User: What surface does this antibody Fv cover on its target, the bacterial ribosome hibernation promoting factor?

Target: MNFNITARHFKLKDDLKNYVEEKVKKLDRYYDNILEVDVVLGWEKLNRYTELRIKVYNKQIVIKEVSDEIRKSFDLALDRAERQLKKYKEKLRNPAKSKTVEV

Starting design: VH: QVQLVQSGAEVKKPGESVKVSCKASGYTFTDSYMHWVRQAPGQGLEWMGWIKPEDGDTQYNEKFKGRVTITADKSTSTAYMELSSLRSEDTAVYYCARHYGSDMYWGQGTTVTVSS VL: DIQMTQSPSSLSASVGDRVTITCKASQNIYYALAWYQQKPGKAPKLLISSGTTLQSGVPSRFSGSGSGTDFTLTISSLQPEDFATYFCQQRYGDRVTFGQGTKVEIK

Predicted structure:
Amino acid sequence: MNFNITARHFKLKDDLKNYVEEKVKKLDRYYDNILEVDVVLGWEKLNRYTELRIKVYNKQIVIKEVSDEIRKSFDLALDRAERQLKKYKEKLRNPAKSKTVEV
Amino acid sequence: QVQLVQSGAEVKKPGESVKVSCKASGYTFTDSYMHWVRQAPGQGLEWMGWIKPEDGDTQYNEKFKGRVTITADKSTSTAYMELSSLRSEDTAVYYCARHYGSDMYWGQGTTVTVSS
Amino acid sequence: DIQMTQSPSSLSASVGDRVTITCKASQNIYYALAWYQQKPGKAPKLLISSGTTLQSGVPSRFSGSGSGTDFTLTISSLQPEDFATYFCQQRYGDRVTFGQGTKVEIK
Repeated sequence: MNFNITARHFKLKDDLKNYVEEKVKKLDRYYDNILEVDVVLGWEKLNRYTELRIKVYNKQIVIKEVSDEIRKSFDLALDRAERQLKKYKEKLRNPAKSKTVEV
Repeated sequence: QVQLVQSGAEVKKPGESVKVSCKASGYTFTDSYMHWVRQAPGQGLEWMGWIKPEDGDTQYNEKFKGRVTITADKSTSTAYMELSSLRSEDTAVYYCARHYGSDMYWGQGTTVTVSS
Repeated sequence: DIQMTQSPSSLSASVGDRVTITCKASQNIYYALAWYQQKPGKAPKLLISSGTTLQSGVPSRFSGSGSGTDFTLTISSLQPEDFATYFCQQRYGDRVTFGQGTKVEIK
């Protein structure tokens, strides 16, 4: 699995960087169909946002979350991503009925 | 511990200006935003603007643009809000509030009374 | 600017009642919403940040839900100390806006 992390308009400190890396490694351990994870963390005035792009075989899961704290925006984005990955994994369990699902 | 101490109550006449101070202590003054919010008697909260003390960037409520100026002095860790051309409708309690992450810490409020 | 429409404007309820207050944003603000409690003569007190995050020291009977445009503050069992005015606040736009407030009165 390829992993990228980008910080926009703030300095990414080691504690947050390590937190994000640990969570993505855990995600890859539980969902073995992940090809790529791109994480963008950003500051824009009062906003603290996370953009999360997760590439799986035949689709890309794209999540944006915004709050007033960067770790919270990442946690929210990750929670949504896990729910969508769970749905994708369930569709792989039943391949005869699988179709592309936009989420 | 975070402490925001505002200047004392003001009584003004229409057409005058008022400048309220907000002295910050217990944190790094440049690590956060400072908001100004007012509340007229019996009314809701009305956001006036914010300043980022680090670089002096500001944003204002359009209602007050042209009458409000928000500034910060890093050397004294003090934020200021000046409202000009006062009207009786400007009678309110004026609050400063530190916004850091999700946290909001409010000053004690400054009562400004505008009467003829 | 992002308008925040809060309802109801006021309500009366008994101790032990479940109270819900709603806030609707004029556009998607994701989770950039806070809830405040204000008692007469006091500065507002932050209850909920980021739409759903309960602040330290706030009783667990308070909860926030929703995202995007529709948000709800819930008091699961109203207590006598909960009579107050409640405000939502969006923190998404360059300019902050508050809802007009909801006055909760105890019967």

Model: It covers an exposed turn at target Lys45, Leu46 and Asn47, a strand leading from Lys64 into a loop at Asp68, and helix residues Lys72 and Leu76. The heavy chain mainly surrounds the turn, while the light chain lies along the strand and reaches the helix. Numbering is sequential within each chain. All structures and binding effects here are computed and would need confirming by experiment.

User: What happens with heavy Asp57→Asn + light Thr53→Ile?

Model: Computed binding goes down, so the starting design remains the current lead. Heavy Asp57 in CDR-H2 forms a salt bridge with target Lys45, which neutral asparagine cannot reproduce. Light Thr53 in CDR-L2 grazes target Lys72, whose charge isoleucine would suit poorly. The candidate has no reliable modelled placement, so both explanations are inferences.

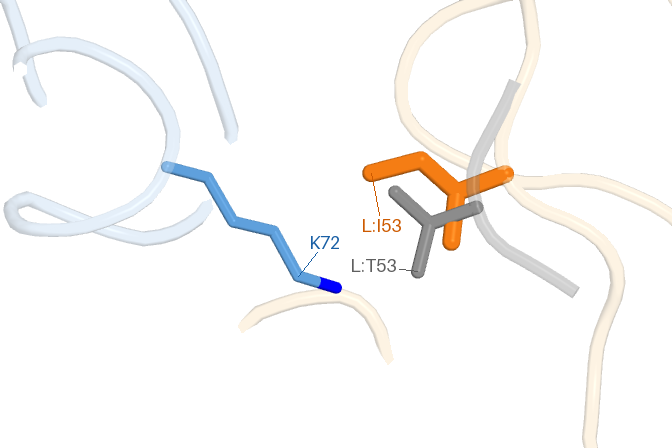
Light Thr53→Ile beside target Lys72, with the old side chain gray, the new one orange and target residues blue. The close-ups each come from a single predicted structure, whose polar contacts are dashed; only those that persist from model to model count as bonds in the text.

User: And heavy Gly101→Arg + light Tyr31→Phe?

Model: Computed binding goes up, and both changes carry forward. Heavy Gly101 in CDR-H3 skims target Asp68; arginine also reaches Glu69, plausibly complementing this acidic loop. In CDR-L1, light Phe31 drops the hydroxyl but still rests against target Glu65 and Leu76 and keeps its backbone hydrogen bond to Val66. Either change could be responsible.

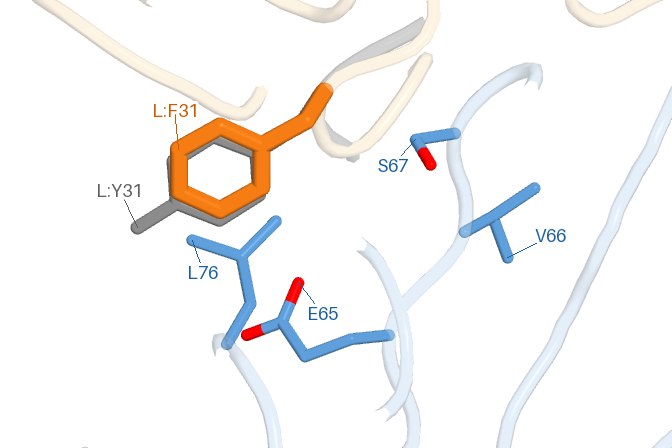
Light Tyr31→Phe with target Glu65, Val66, Ser67 and Leu76.

User: How does light Thr52→Leu + light Tyr92→Ile fare?

Model: It sends computed binding sharply down. Light Thr52 in CDR-L2 hydrogen-bonds to target Lys72, whereas leucine finds no lasting partner. In CDR-L3, light Ile92 meets target Val66 as tyrosine does, but the antibody shifts, losing contacts with target Lys45, Leu46 and Asn47. Keeping a local contact does not ensure that the wider interface survives.

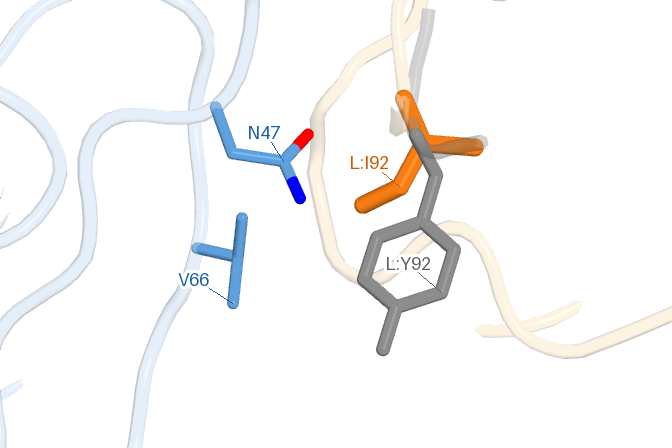
Light Tyr92→Ile near target Asn47 and Val66.

User: What about light Tyr30→Phe + light Asp94→Leu?

Model: Computed binding goes far down, with no dependable bound arrangement. In the current lead, light Tyr30 in CDR-L1 lies against target Lys64 and Val66, and light Asp94 in CDR-L3 against target Lys45. Removing a hydroxyl and a negative charge next to lysines may leave these edges too nonpolar.

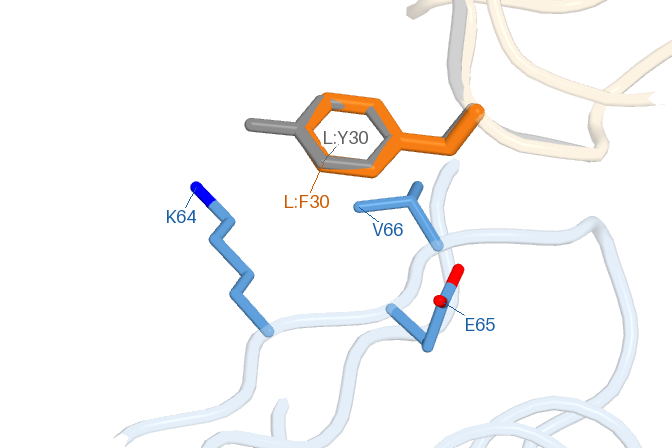
Light Tyr30→Phe, overlaid on the earlier design's pose, with target Lys64, Glu65 and Val66.

User: What does heavy Lys52→Leu + light Ala32→Val do?

Model: It moves computed binding up, making this candidate the current lead. Light Ala32 in CDR-L1 only brushes target Asn47, Val66 and Ser67; valine sits firmly against the latter two, probably filling spare room beside the strand. Heavy position 52 in CDR-H2 has no persistent contact before or after, so contacts cannot explain any share it has.

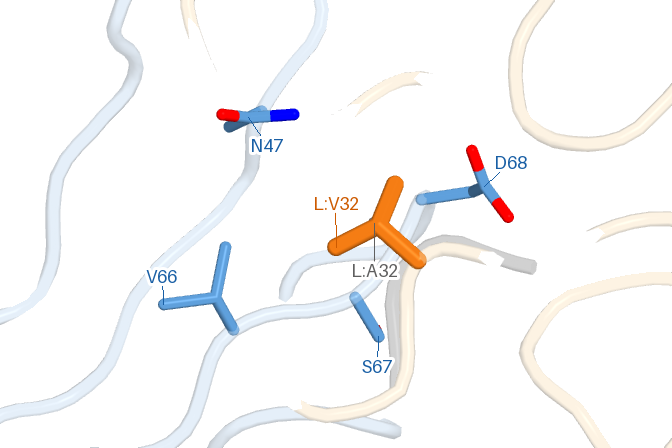
Light Ala32→Val among target Asn47, Val66, Ser67 and Asp68.

User: And light Phe31→Trp + light Tyr92→Leu?

Model: Here computed binding goes down. Light Trp31 keeps the contacts with target Val66 and Leu76 and now hydrogen-bonds to Glu65. Light Leu92, however, only skims target Asn47 and Val66, where tyrosine lies snugly against Val66. That looser fit may outweigh the new bond.

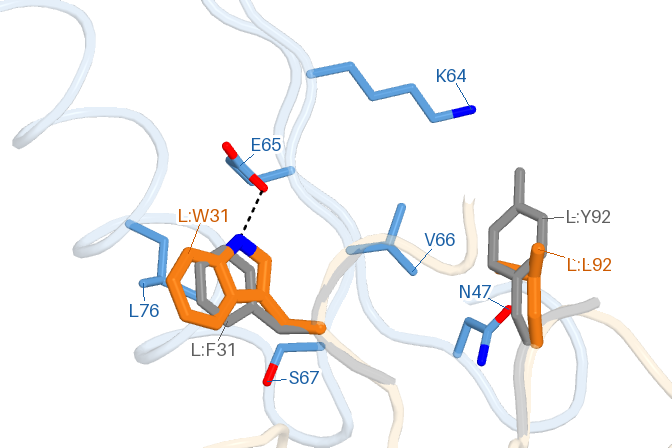
Light Phe31→Trp + light Tyr92→Leu with target Asn47, Lys64 through Ser67, and Leu76.

User: What comes of light Ser50→Trp + light Gly93→Ile?

Model: Computed binding goes down steeply, and the candidate cannot be placed with confidence. Light Ser50 in CDR-L2 hydrogen-bonds to target Asp68 through both side chain and backbone, and to Lys72 through its backbone. The backbone of light Gly93 in CDR-L3 bonds to target Asn47. Such close approaches probably leave little room for bulk.

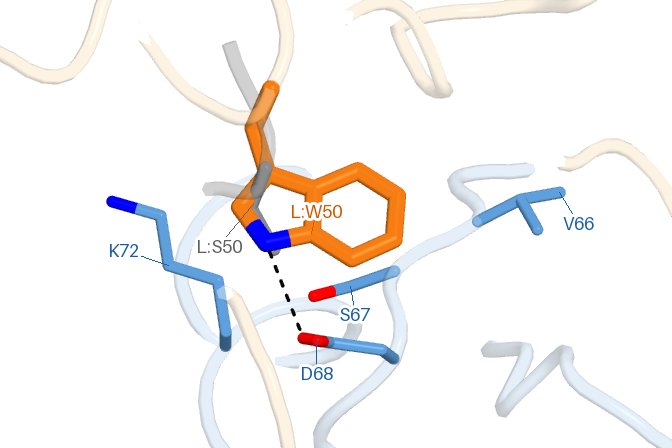
Light Ser50→Trp with target Val66, Ser67, Asp68 and Lys72.

User: How about heavy Ser102→His + light Thr52→Trp?

Model: This pair takes computed binding far down, leaving no trustworthy model of the complex. Heavy Ser102 in CDR-H3 fits against target Asp68 and hydrogen-bonds to Glu69, while light Thr52 bonds to target Lys72. Rings in place of these small side chains may crowd the loop or break those bonds.

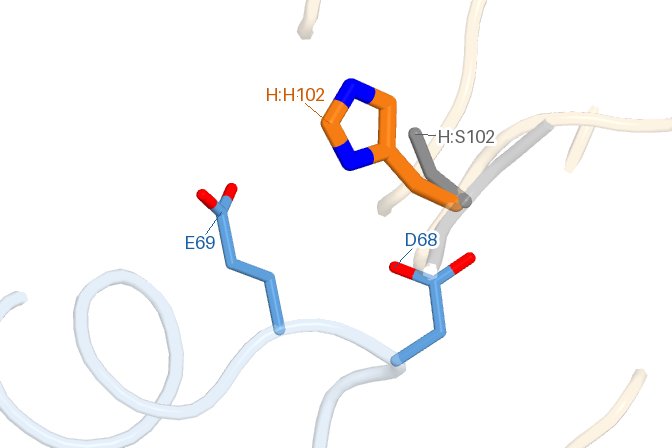
Heavy Ser102→His beside target Asp68 and Glu69.

User: What happens with heavy Tyr33→Trp + heavy His99→Ala?

Model: Computed binding goes down by a wide margin. Heavy Tyr33 in CDR-H1 covers target Lys45 and Leu46 and hydrogen-bonds to the Lys45 backbone; heavy His99 in CDR-H3 also flanks Leu46. Tryptophan lacks the hydroxyl and alanine the reach, so the enclosure may open, though the predicted placement is too uncertain to show this.

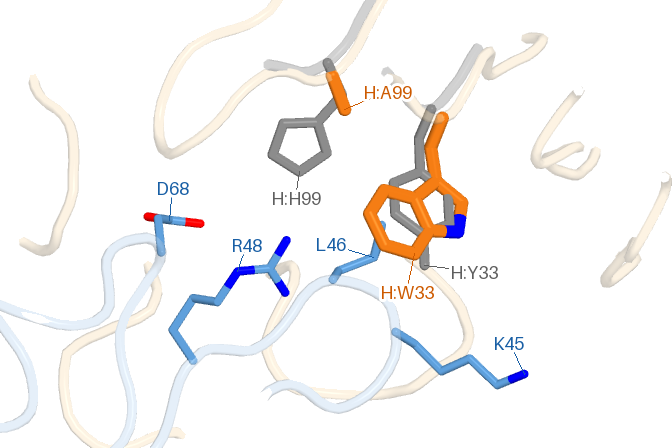
Heavy Tyr33→Trp + heavy His99→Ala, overlaid on the earlier design's pose, with target Lys45, Leu46, Arg48 and Asp68.

User: And heavy Ser102→Gly + light Gln55→Lys?

Model: Computed binding goes up, and both changes join the current lead. Glycine gives up serine's hydrogen bond to target Glu69 and only grazes the acidic loop. In CDR-L2, light Lys55 just reaches target Glu69, where glutamine has no stable contact. Charge attraction or a more relaxed CDR-H3 could repay the lost bond, but the contacts alone do not explain the gain.

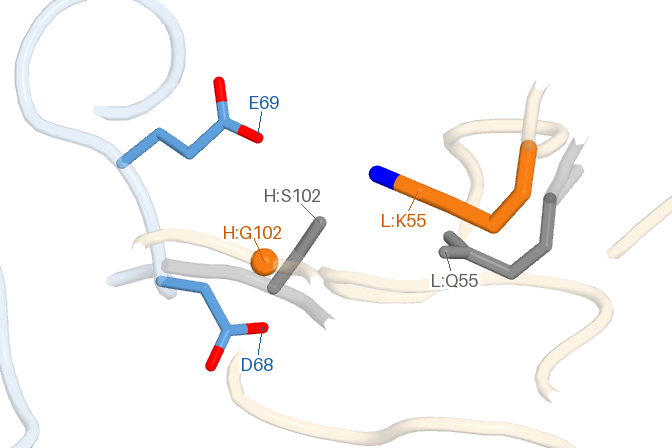
Heavy Ser102→Gly + light Gln55→Lys near target Asp68 and Glu69.

User: How does heavy Tyr33→Asp + heavy Arg101→Tyr fare?

Model: Computed binding goes sharply down, and no convincing complex emerges. Aspartate might seem a match for target Lys45, but it lacks the ring that covers Lys45 and Leu46. Replacing heavy Arg101, which now leans on target Glu69, also removes a positive charge beside the acidic loop. Either loss could matter.

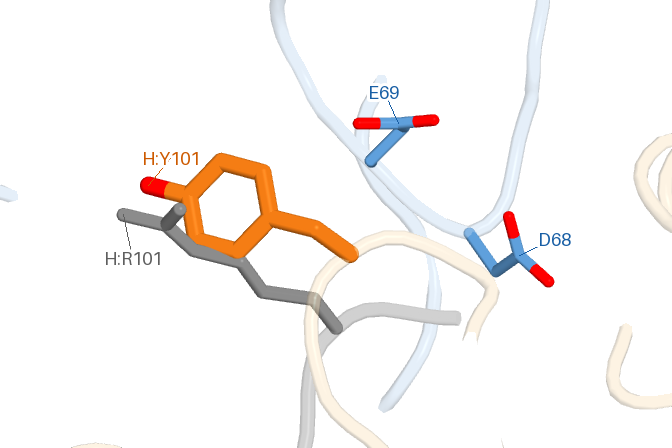
Heavy Arg101→Tyr with target Asp68 and Glu69.

User: What about heavy Tyr33→Ser + light Phe31→Tyr?

Model: The result is a large step down in computed binding. Heavy Ser33 loses the hold on target Lys45 and scarcely reaches Leu46. Heavy His99 trades target Leu46 for a hydrogen bond to Asp68, and light Asp94 leaves target Lys45. Light Tyr31 makes the same contacts as phenylalanine, so the missing heavy-chain ring is the likelier cause, though it is not isolated.

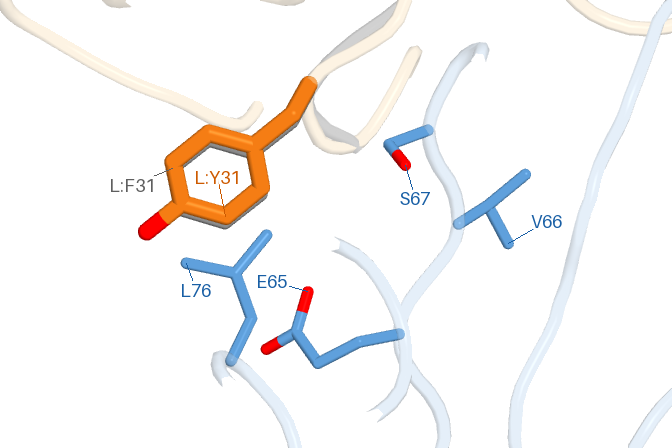
Light Phe31→Tyr with target Glu65, Val66, Ser67 and Leu76.

User: What does light Phe31→Trp + light Gly93→Ala do?

Model: It drives computed binding far down. Light Trp31 again adds a hydrogen bond to target Glu65, but light Ala93 loses glycine's backbone bond to target Asn47 and merely brushes Leu46. Light Tyr92 takes over from light Arg91 in bonding to Asn47, while heavy Trp50 leaves target Leu46 and light Asp94 leaves target Lys45. Even a methyl group may disturb CDR-L3, although tryptophan could share the blame.

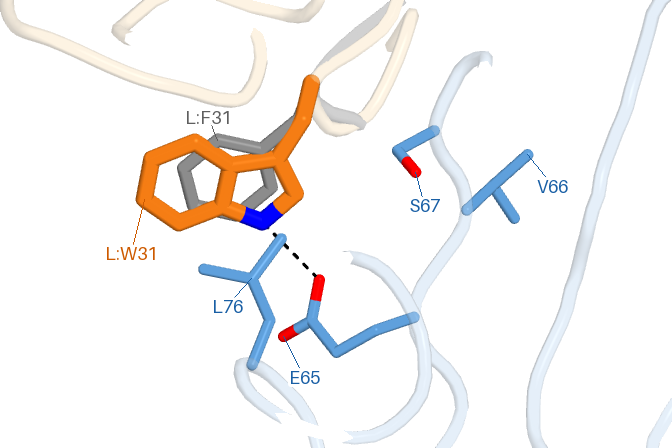
Light Phe31→Trp with target Glu65, Val66, Ser67 and Leu76.

User: And light Arg91→Thr + light Val96→Ser?

Model: Computed binding goes down with these CDR-L3 changes. Light Thr91 only skims target Leu46 and Asn47, losing arginine's salt bridge to Asp68 and backbone bond to Asn47. Light Ser96 loses valine's faint contact with target Leu46, and the heavy chain's hold on the turn loosens. New bonds from heavy Arg101 to target Glu69 and light Tyr92 to target Asn47 apparently do not compensate.

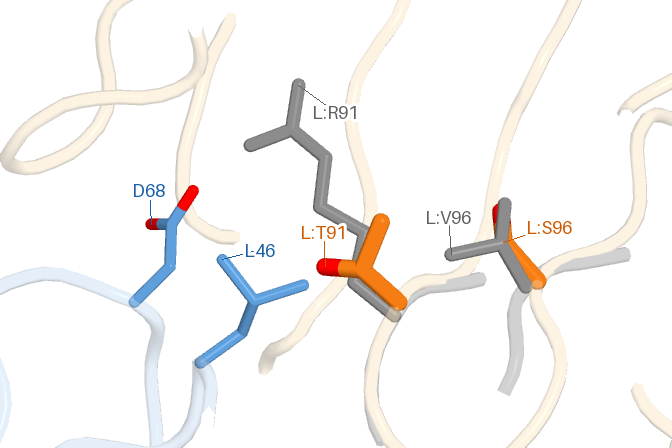
Light Arg91→Thr + light Val96→Ser near target Leu46 and Asp68.

User: What comes of heavy Gly102→Ala + light Thr53→Asn?

Model: Computed binding goes down heavily. Heavy Ala102 presses closer than glycine to target Asp68 and Glu69. Light Asn53 keeps the hydrogen bond that threonine now makes to target Lys72 and adds packing. Yet light Ser50 loses bonds to target Lys72 and the Asp68 backbone, while gaining one to Ser67. The extra bulk may displace a better arrangement nearby.

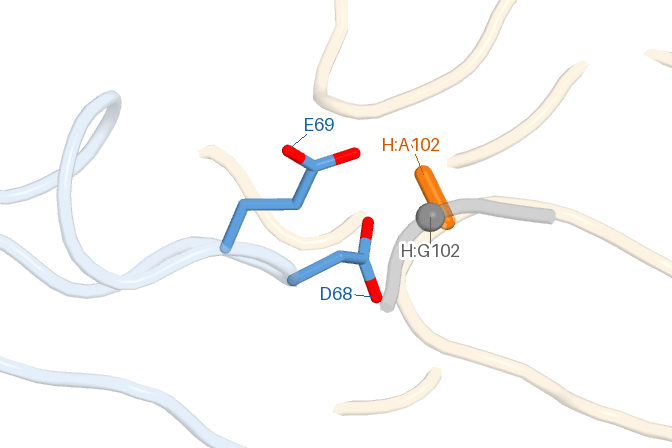
Heavy Gly102→Ala beside target Asp68 and Glu69.

User: Which design is best overall?

Model: The one carrying heavy Lys52→Leu + heavy Gly101→Arg + heavy Ser102→Gly + light Tyr31→Phe + light Ala32→Val + light Gln55→Lys. Its computed binding is far above that of the start, and its interface is confidently predicted.

Final design: VH: QVQLVQSGAEVKKPGESVKVSCKASGYTFTDSYMHWVRQAPGQGLEWMGWILPEDGDTQYNEKFKGRVTITADKSTSTAYMELSSLRSEDTAVYYCARHYRGDMYWGQGTTVTVSS VL: DIQMTQSPSSLSASVGDRVTITCKASQNIYFVLAWYQQKPGKAPKLLISSGTTLKSGVPSRFSGSGSGTDFTLTISSLQPEDFATYFCQQRYGDRVTFGQGTKVEIK

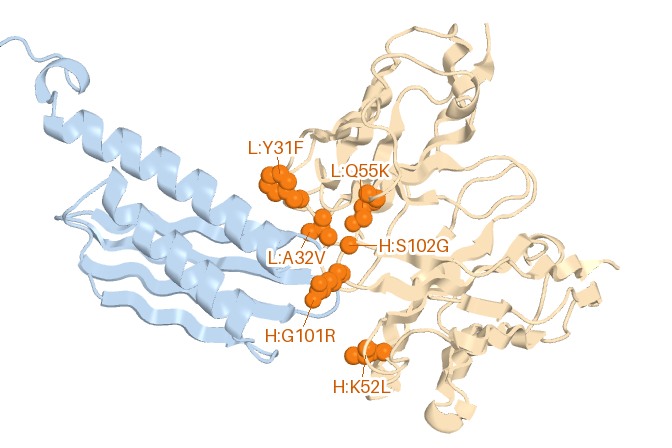
The whole final complex, with the target pale blue, the binder pale orange and side chains that differ from the start as orange spheres.

User: What does this target want from a binder?

Model: Because the changes come in pairs, single-position preferences are inferred. The predictions favor rings around target Lys45 and Leu46, supplied by heavy Tyr33, His35, Trp50 and His99, with acidic heavy Asp57 and light Asp94 beside the lysine. Along the strand at target Val66, they favor aromatic light Tyr30, Phe31 and Tyr92, plus compact light Val32.

Near target Asp68 and Glu69, they favor positive charge from light Arg91, light Lys55 and heavy Arg101. Small hydroxyl-bearing light Ser50, Thr52 and Thr53 suit the area around target Lys72, and glycine suits the close approaches at light 93 and heavy 102.

They argue against enlarging those small residues, replacing heavy Tyr33, swapping light Tyr92 for an aliphatic side chain, or removing complementary charges. An added contact seems worthwhile only when it leaves the surrounding hydrogen bonds and packing intact.